# Shaping a helical minibinder against a Flavobacteriaceae porin

A lone arginine stood at the edge of the binding site, the only charged residue on a surface rich in leucine and phenylalanine. It belonged to the target, a porin family protein from Flavobacteriaceae. The binder was a 63-residue minibinder that laid two helices across this surface.

Target sequence: MVNKIVLLLLLTTSLTFAQEEKIQRLQHFDKSKLRFGFYLGLNNKGYRIARTESATSTSGTGFQLGVLADYKLDNYFSVILEPGVLSTRNQLTFGETSKRTFDINNTYFHFPVSLKLNTERINNIRAFATAGLAANYNFNADDNNTKGGADPYDFSLAKTTVSAEISLGLNFYLPYFKFSPSIRGIYGINNEFNALGAEARNYGPDGFYQRAILLNLTFQ

Starting binder sequence: GKVLTEEEKLEAERQTAEESFKITLQAAEQVMQTDDPDEQIEIVAKAMKRIIRLIFSLMILLQ

The two are predicted to dock like this:
């Protein structure tokens, strides 16, 4: 349950009303320095495991929801903040001979900060790319630590992680809003796996780094 | 197709933005009411499909 994360979505109401009160034709989208919006999408998340002989990860499908603030620096560049909920699904299998499979179903507070580059406008379309870093807080980090290390398969995940993120997309400019479908790659920087039991230490992943692809629909 | 006034076009765009926000907020509320991951994914996927249909319909209308 992610009640605290839904509070981010409540901000969307005020942003929508502010945009509605500023009813303007398309040419005014490019004059605003600060724009707000919201996004939703689906993801596929896996992990890169540095040593894989005794451990494997199976990617899964999840979703994301969030809001954004886009601060225009000039005609082509902006800085974008995209706080939201990133819900992911994954499975981790490890062990010597008696392999066990564990659900890695993580809900993160995901806070990317990115530099956005937009191409020249062709009619009502601009392509864009972003590159940035995100901080993530994992609400499910301790789900697989059932007995504090007394179970041989006990492990935890890092509560705070950092990722590098890149996206590509298209902006479709409409008179009252900008619609932006995009894809995003998430590349985890820090190892998430913390072995607690003996089997996890000996046969669990050695290095466990997030790798995800997101498909987003964004409204500004 | 139909010929719309500028006012009618602007109203259709405003309604599409409002409905897209409403769909997204409803999806967030529905996601909170279940712990089943498969249901949560289906809720968001259906919201995305509805939004894409709204945007496509608007783009046809504005042609």
């Amino acid at each position: 349950m992610v009640n605290k994360i839904v509070l981010l979505l409540l901000l969307t109401t005020s942003l929508t009303f502010a945009q509605e009160e500023k009813i303007q034709r398309l040419q005014h989208f490019d004059k605003s320095k600060l724009r707000f919006g919201f996004y939703l999408g689906l993801n596929n998340k896996g992990y890169r495991i540095a040593r894989t002989e005794s451990a494997t990860s199976t990617s899964g499908t999840g979703f994301q929801l969030g809001v954004l603030a886009d601060y225009k620096l000039d005609n082509y560049f902006s800085v974008i903040l995209e706080p939201g909920v990133l819900s992911t699904r994954n499975q981790l299998t490890f062990g010597e001979t008696s392999k066990r499979t564990f659900d890695i179903n993580n809900t993160y507070f995901h806070f990317p900060v990115s530099l956005k580059l937009n191409t020249e406008r062709i009619n009502n379309i601009r392509a864009f790319a972003t590159a940035g870093l995100a901080a993530n807080y994992n609400f499910n980090a301790d789900d697989n630590n059932t007995k504090g290390g007394a179970d041989p398969y006990d492990f935890s995940l890092a509560k705070t992680t950092v990722s590098a993120e890149i996206s590509l997309g298209l902006n479709f400019y409409l008179p009252y809003f900008k619609f932006s479908p995009s894809i995003r790659g998430i590349y985890g920087i820090n190892n998430e796996f913390n072995a607690l039991g003996a089997e996890a230490r000996n046969y669990g992943p050695d290095g466990f780094y997030q790798r995800a692809i997101l498909l987003n629909l964004t409204f500004q | 197709g139909k010929v719309l006034t500028e006012e009618e076009k602007l109203e259709a765009e405003r309604q599409t933005a409002e409905e897209s926000f409403k769909i997204t907020l409803q999806a967030a509320e529905q996601v909170m009411q279940t712990d089943d991951p498969d249901e949560q994914i289906e809720i968001v996927a259906k919201a995305m499909k509805r939004i894409i249909r709204l945007i496509f319909s608007l783009m046809i209308l504005l042609q």

All structures and outcomes described here were computed from a structural model, and none was verified by measurement.

In the starting complex, the binder's helix 1 ran from the target's Pro175–Tyr176 loop past Phe177, Phe219 and Phe38 to Phe63. Helix 2 began beside that arginine, Arg89, and crossed back over the target's strands to Phe172. Each variant was built on the baseline, the best design up to that point, and compared with it.

## The two helices and their footing

Predicted binding strength for the Ala17Pro, Ile41Tyr and Ala45Leu variant seemed far lower than for the baseline. The binder sat in a new position. In helix 1, Ala17 had rested on the target's Phe177, whereas proline only grazed Phe38. In helix 2, Ile41 had fitted against the target's Thr61 and Gly62, but tyrosine lay on Phe63 and Arg89, and Leu45 met Phe63 where alanine had brushed Leu42. Proline disrupts helices and the other replacements added bulk, so any of them could have been responsible.

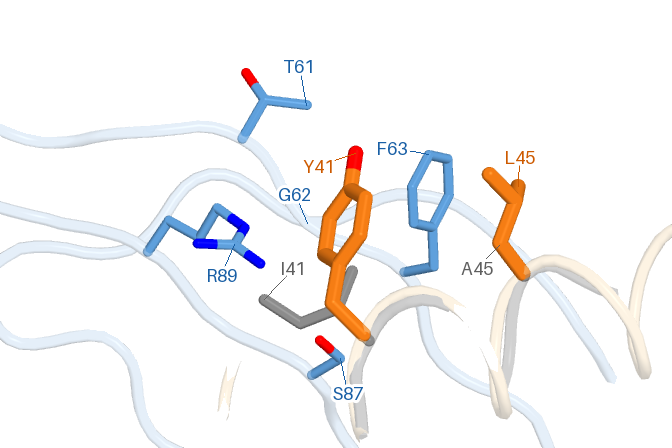
Ile41Tyr and Ala45Leu near the target's Thr61, Gly62, Phe63 and Arg89, with the old binder overlaid on the new pose, old side chains gray, new ones orange and target residues blue. Throughout, dashed lines are the polar contacts of just the one model drawn; some don't hold up in repeat predictions, and the text doesn't count them.

With Leu10Ile, modelled binding worsened. Early in helix 1, leucine had touched both Pro175 and Tyr176 of the target's loop, while isoleucine kept only Tyr176. The two side chains are equally large, but isoleucine branches closer to the backbone. That may have altered the fit, although so small a change in contacts did not settle the cause.

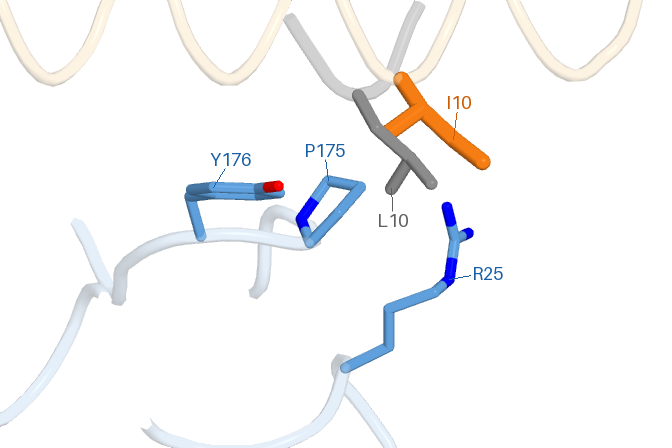
Leu10Ile beside the target's Arg25, Pro175 and Tyr176.

The Leu25Gln variant showed better predicted binding and became the baseline. Leu25, in helix 1, had made no lasting contact with the target. Glutamine lightly touched Thr12 and Thr16 in the target's N-terminal segment, and the binder's Met32 gained a contact with the target's Leu9. A polar side chain plausibly suited a partly exposed position beside threonines better than an unengaged leucine did.

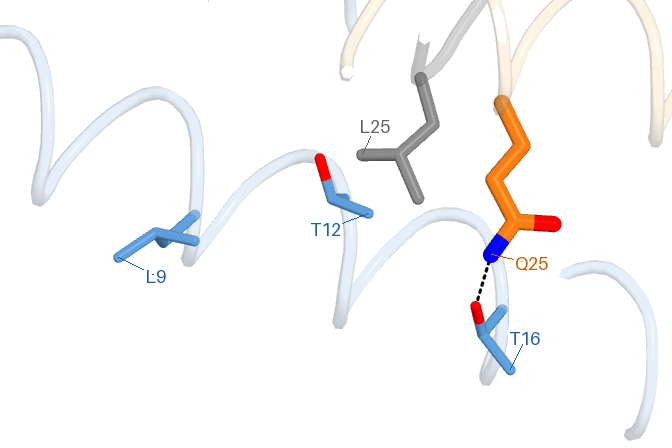
Leu25Gln with the target's Leu9, Thr12 and Thr16.

Thr24Val, Ala28Phe, Ile55Ala and Leu58Phe together produced much looser predicted binding than the baseline. In helix 1, Val24 kept threonine's contact with the target's Phe38, and Phe28 pressed on Leu11 and Leu65 where alanine had only skimmed the surface. In helix 2, Ala55 gave up isoleucine's contacts with the target's Phe177 and Phe179, and Phe58 met Leu174 instead of Phe177. The binder's Ser20, Phe21 and Ile51 also lost contacts. The gap at position 55 was a reasonable suspect, but this variant could not isolate it.

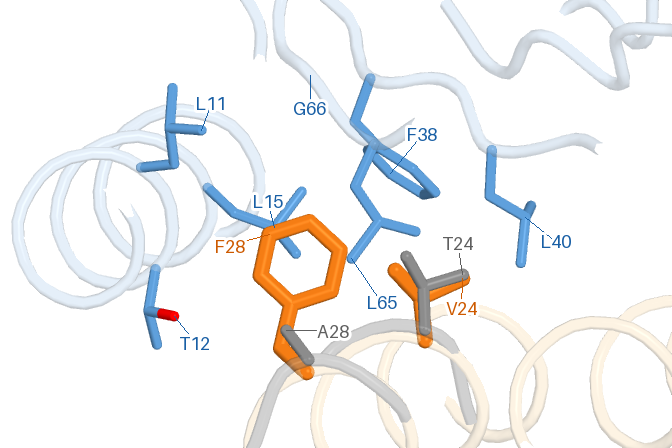
Ala28Phe and Thr24Val among the target's Leu11, Leu15, Phe38 and Leu65.

## The phenylalanine-rich face

Ile55Ser probably left the binder holding the target far less tightly. Isoleucine had reached from helix 2 to the target's Phe177 and Phe179, whereas serine touched only Phe179. A small hydroxyl-bearing side chain covers little of an aromatic ring and finds no good hydrogen-bond partner there. Because this edit came alone, it suggested that position 55 needed hydrophobic bulk.

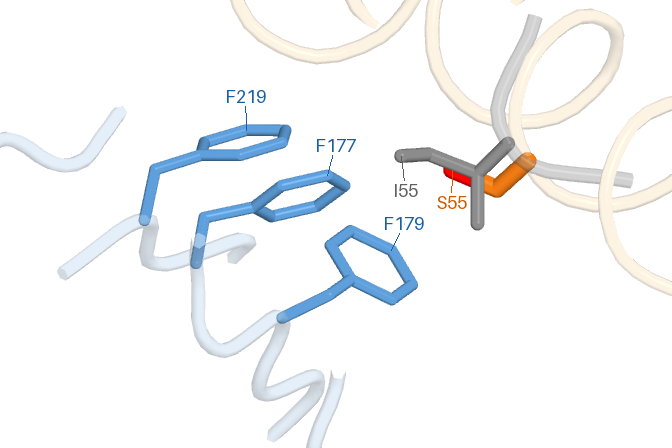
Ile55Ser facing the target's Phe177, Phe179 and Phe219.

With Glu13Ala, Phe21Gln, Ala47Ser and Ile51Met present, the binder's hold was expected to tighten, and all four edits entered the baseline. In helix 1, Ala13 touched the target's Pro175 and Tyr176, where glutamate had touched only Pro175 in the preceding baseline. Gln21 kept the target's Phe38 but released Leu15, Thr16 and Gln19. In helix 2, Ser47 still just brushed the target's Leu40, and Met51 retained Leu40 and Phe219.

Elsewhere, the binder's Thr16, Ile55 and Met59 gained contacts with the target's Phe177, Phe219 and Leu174, respectively. The helices may have settled more closely onto the aromatic face, though no single edit could take the credit.

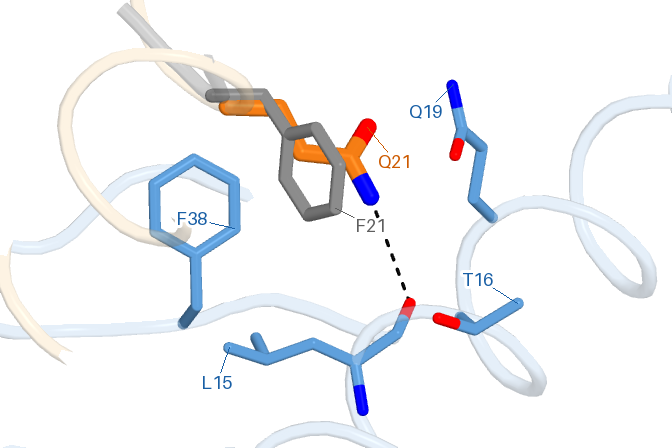
Phe21Gln beside the target's Leu15, Thr16, Gln19 and Phe38.

Predicted binding strength for the Leu58Ser variant came out lower than for the baseline. Leucine, late in helix 2, had leaned on the target's Phe177. Serine had no consistent partner, and the binder adopted another pose. A nonpolar side chain here probably helped to hold this end of the helix against the ring.

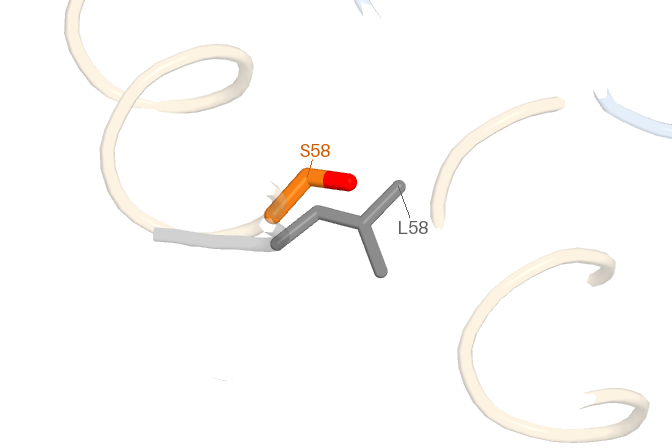
Leu58Ser, with the old binder overlaid on the new pose and no target residue near enough to be drawn.

With Gln21Tyr, Val31Ile, Asp38Lys and Met48Ser, modelled binding worsened sharply. The binder could not be placed reliably, so only the former contacts were informative. In helix 1, Gln21 had touched the target's Phe38 and Val31 its Phe63. In helix 2, Asp38 had formed a salt bridge with the target's Arg89, and Met48 had spread across Leu40, Gly41, Leu42, Leu215 and Leu217. Lysine would bring positive charge toward the arginine, and serine would leave that hydrophobic patch largely uncovered. Both were plausible causes, but neither was tested alone.

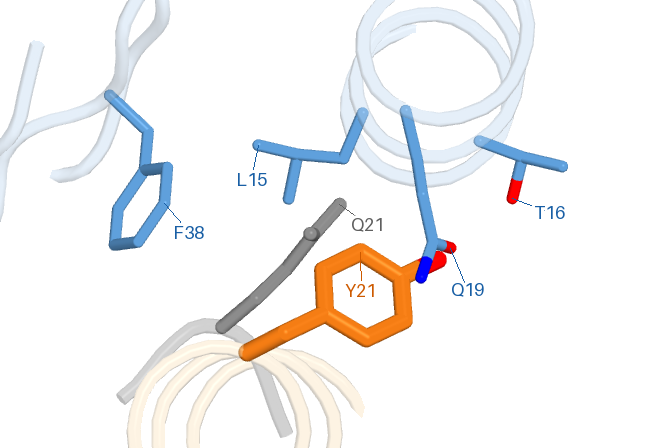
Gln21Tyr, with the variant overlaid on the earlier design's pose, near the target's Leu15, Thr16, Gln19 and Phe38.

## The rim and the hydrophobic center

The Leu10Phe, Asp35Ile and Gln40Arg variant showed essentially unchanged predicted binding, and the baseline stayed. Phe10 kept the target's Tyr176 but lost Pro175. Position 35, in the loop between the binder's helices, remained clear of the target, and Arg40 in helix 2 lay on the target's Phe63 as glutamine had. The binder's Gln21 gained a hydrogen bond to the backbone of the target's Thr13, amid other small gains and losses. These rim positions appeared tolerant, unless opposing effects had cancelled.

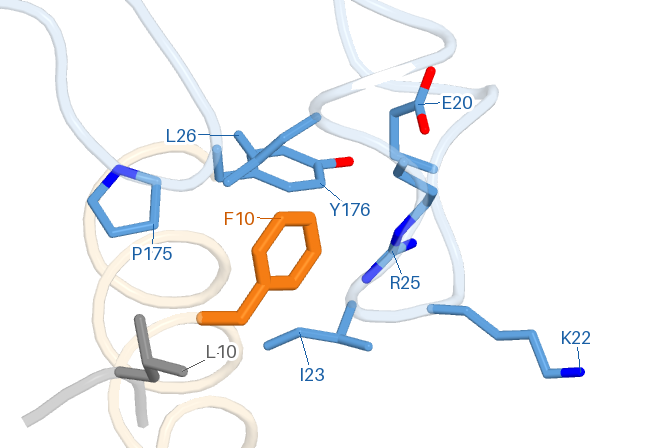
Leu10Phe with the target's Ile23, Arg25, Leu26, Pro175 and Tyr176.

Ala13Met, Ser20Ala and Gln21Ile in the binder produced far looser predicted binding than the baseline. No dependable arrangement of the complex emerged. All three positions lay in helix 1, where Ala13 had faced the target's Pro175 and Tyr176, Ser20 its Phe219 and Gln21 its Phe38. Methionine might have crowded the loop, or branched isoleucine might have fitted poorly beside Phe38. Evidently, making this face more hydrophobic was not enough.

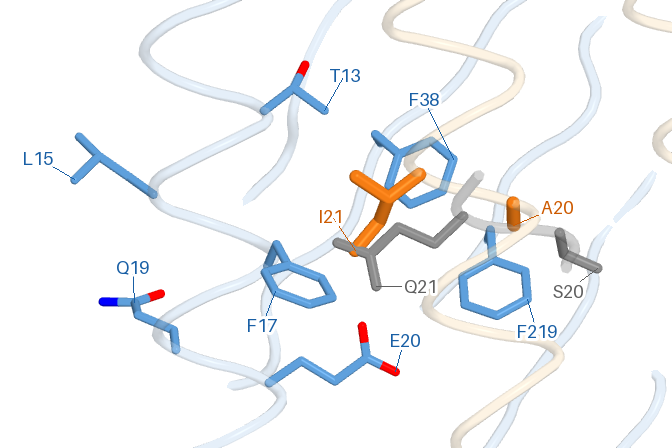
Gln21Ile and Ser20Ala with the target's Leu15, Gln19, Phe38 and Phe219.

In the model, Ile55Leu probably left the binder attached less tightly. Leucine touched the same target rings as isoleucine had, Phe177, Phe179 and Phe219, so the contacts did not explain the decline. Taken with the serine result, it suggested that this helix 2 position responded to side-chain shape as well as hydrophobicity.

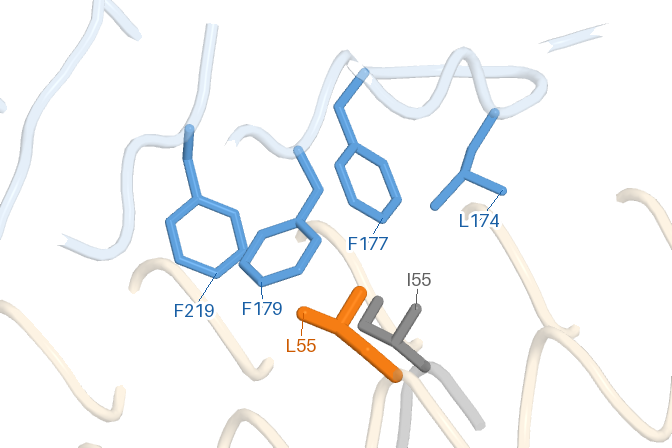
Ile55Leu among the target's Leu174, Phe177, Phe179 and Phe219.

With Met32Thr in place, the binder's grip was expected to hold about steady, and the edit was not kept. In this baseline, Met32 at the end of helix 1 had touched the target's Leu8, while threonine touched Lys4 instead. Swapping partners along the N-terminal segment made little difference, so this contact was probably peripheral.

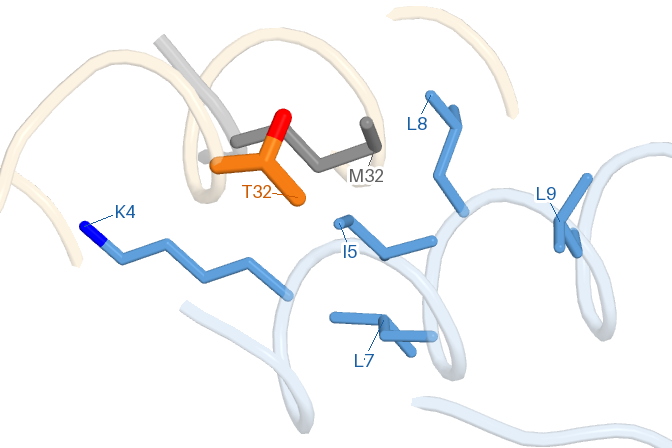
Met32Thr near the target's Lys4, Leu8 and Leu9.

Predicted binding strength for the Met51Ile variant seemed level with the baseline, so methionine stayed. The restored isoleucine in helix 2 kept the target's Leu40 and Phe219 and added Leu217. Meanwhile, the binder's Ile55 traded the target's Phe219 for Leu174, and its Met59 lost Leu174. Either hydrophobic residue appeared to serve at position 51, which made Ile51Met an unlikely sole source of the earlier four-edit gain.

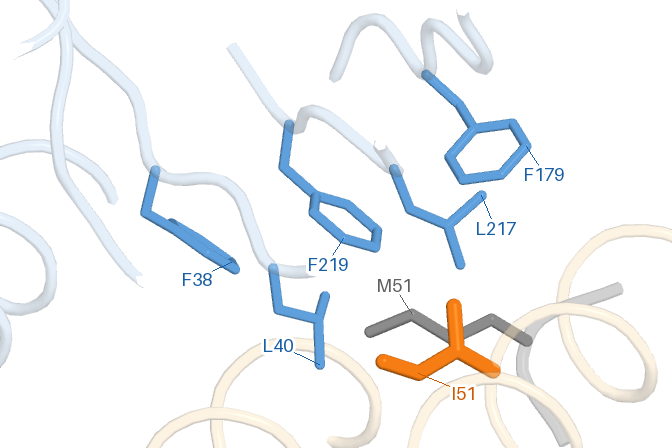
Met51Ile with the target's Phe38, Leu40, Leu217 and Phe219.

## The Pro175–Tyr176 loop and the neighboring strands

With Leu10Trp, Gln40Val, Ser47Ile and Met59Val, modelled binding worsened greatly. The model gave no trustworthy placement for the binder. Previously, Leu10 had met the target's loop, while in helix 2 Gln40 had touched the target's Phe63, Ser47 had skimmed Leu40, and Met59 had reached Phe172 and Leu174. Tryptophan added considerable bulk, and the other edits put three β-branched residues, which favor helices less than methionine or glutamine do, into helix 2. The contributions could not be separated.

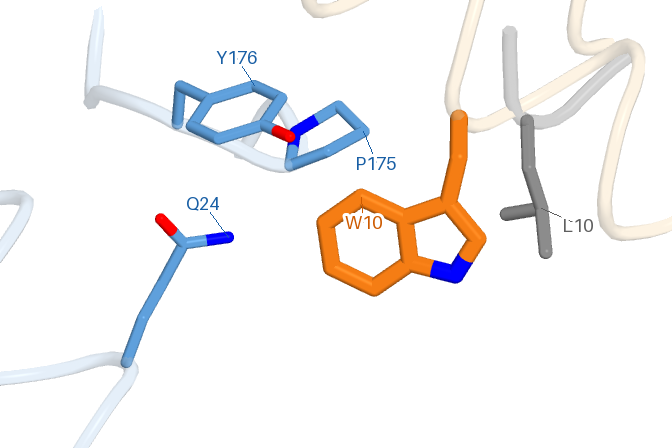
Leu10Trp beside the target's Gln24, Pro175 and Tyr176.

The Leu10Thr, Ser20Leu and Ile41Asn variant showed about the same predicted binding and was not carried forward. Thr10 made only glancing contact with the target's Leu26 and Tyr176, having left Pro175. Leu20 added the target's Phe177 to serine's contact with Phe219. Asn41 stayed against the target's Thr61 and Gly62 and hydrogen-bonded to the Thr61 backbone, showing how a polar residue could fit there. The binder's Thr24 also gained the target's Leu15. These gains may have offset the weaker loop contact, or each change may have mattered little.

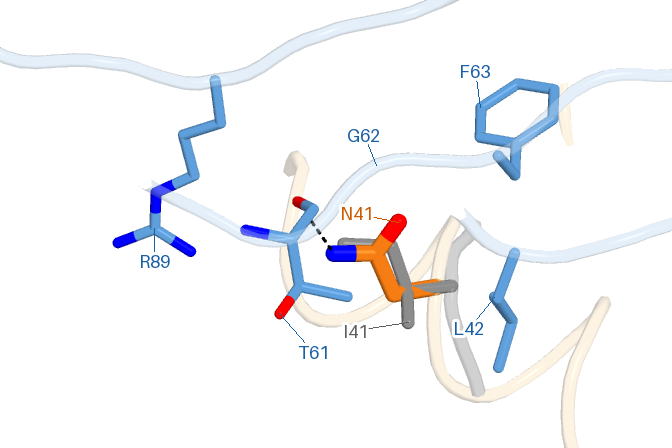
Ile41Asn with the target's Leu42, Thr61, Gly62, Phe63 and Arg89.

Ala13Glu, Gln21Ile and Ala28Ile, all in helix 1, produced looser predicted binding than the baseline. The binder moved to another part of the target. Glu13 left the loop, hydrogen-bonded to the target's Tyr76 and lay close to the like charge of Glu120. Ile21 exchanged the target's Phe38 for Ile122, Ile125 and Leu170, and Ile28 met Ile183 where alanine had brushed Leu65. Both variants containing Ile21 had fared poorly, which cast suspicion on it, although it never appeared alone.

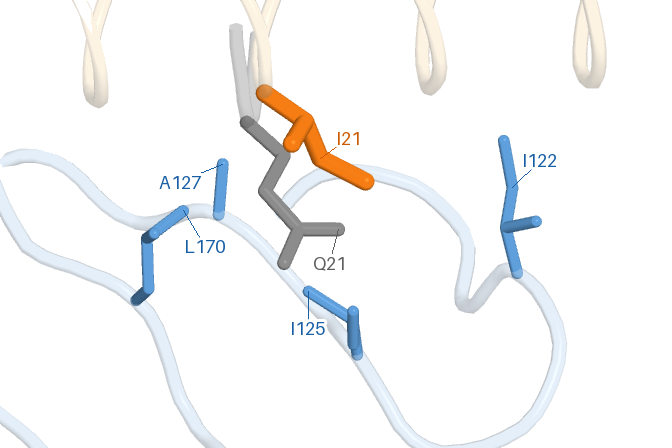
Gln21Ile near the target's Ile122, Ile125 and Leu170, with the old binder overlaid on the new pose.

Leu10Ile, Ala13Ser and Ala17Met probably left the binder holding the target more tightly in the model, and this variant became the baseline. Ile10 only grazed the target's Pro175 and Tyr176. Ser13 kept alanine's contacts with both and added a hydrogen bond to the Tyr176 backbone. Where Ala17 had touched only the target's Phe177, the long, flexible methionine reached Phe38, Tyr176, Phe177 and Phe219. In helix 2, Ile41 gained the target's Leu42 and Phe63, and Val44 traded Gly41 for Leu40.

Leu10Ile alone had been unfavorable in the starting design, so the edits at positions 13 and 17 were the likelier sources of the gain, though neither was isolated.

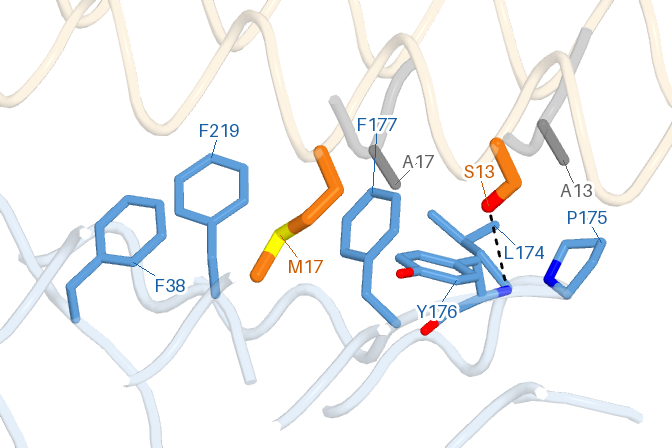
Ala13Ser and Ala17Met against the target's Phe38, Pro175, Tyr176, Phe177 and Phe219.

## The whole interface

That last variant was the best design overall, with a confidently modelled interface and far better predicted binding than the start. Relative to the starting binder, it carried Leu10Ile, Glu13Ser, Ala17Met, Phe21Gln, Leu25Gln, Ala47Ser and Ile51Met.

Final binder sequence: GKVLTEEEKIEASRQTMEESQKITQQAAEQVMQTDDPDEQIEIVAKSMKRMIRLIFSLMILLQ

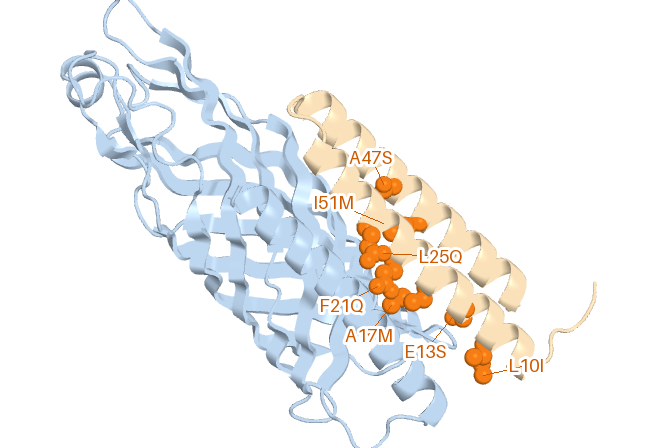
The whole final complex, with the target pale blue, the binder pale orange and the side chains that differ from the start as orange spheres.

For this target, the predictions favored a hydrophobic stripe along helix 2. The clearest evidence was for isoleucine at binder position 55, among the target's Phe177, Phe179 and Phe219, and leucine at 58, beside Phe177. Methionine or isoleucine served at 51. The binder's Val44, Met48, Ile52 and Met59 completed the stripe and Asp38 paired with the target's Arg89, although none of these was tested alone.

On helix 1, the favored combination was a small hydrogen-bonding residue at 13 against the target's loop, methionine at 17 among the aromatic rings, and glutamine at 21 and 25. Binder positions 32, 35 and 40 appeared to allow some freedom.

The predictions argued against serine at 55 or 58, and even against leucine at 55. More tentatively, because the edits came in groups, they disfavored proline within helix 1, isoleucine at 21, bulky residues at 28, a small polar residue at 48 and a positive charge at 38 facing the target's arginine.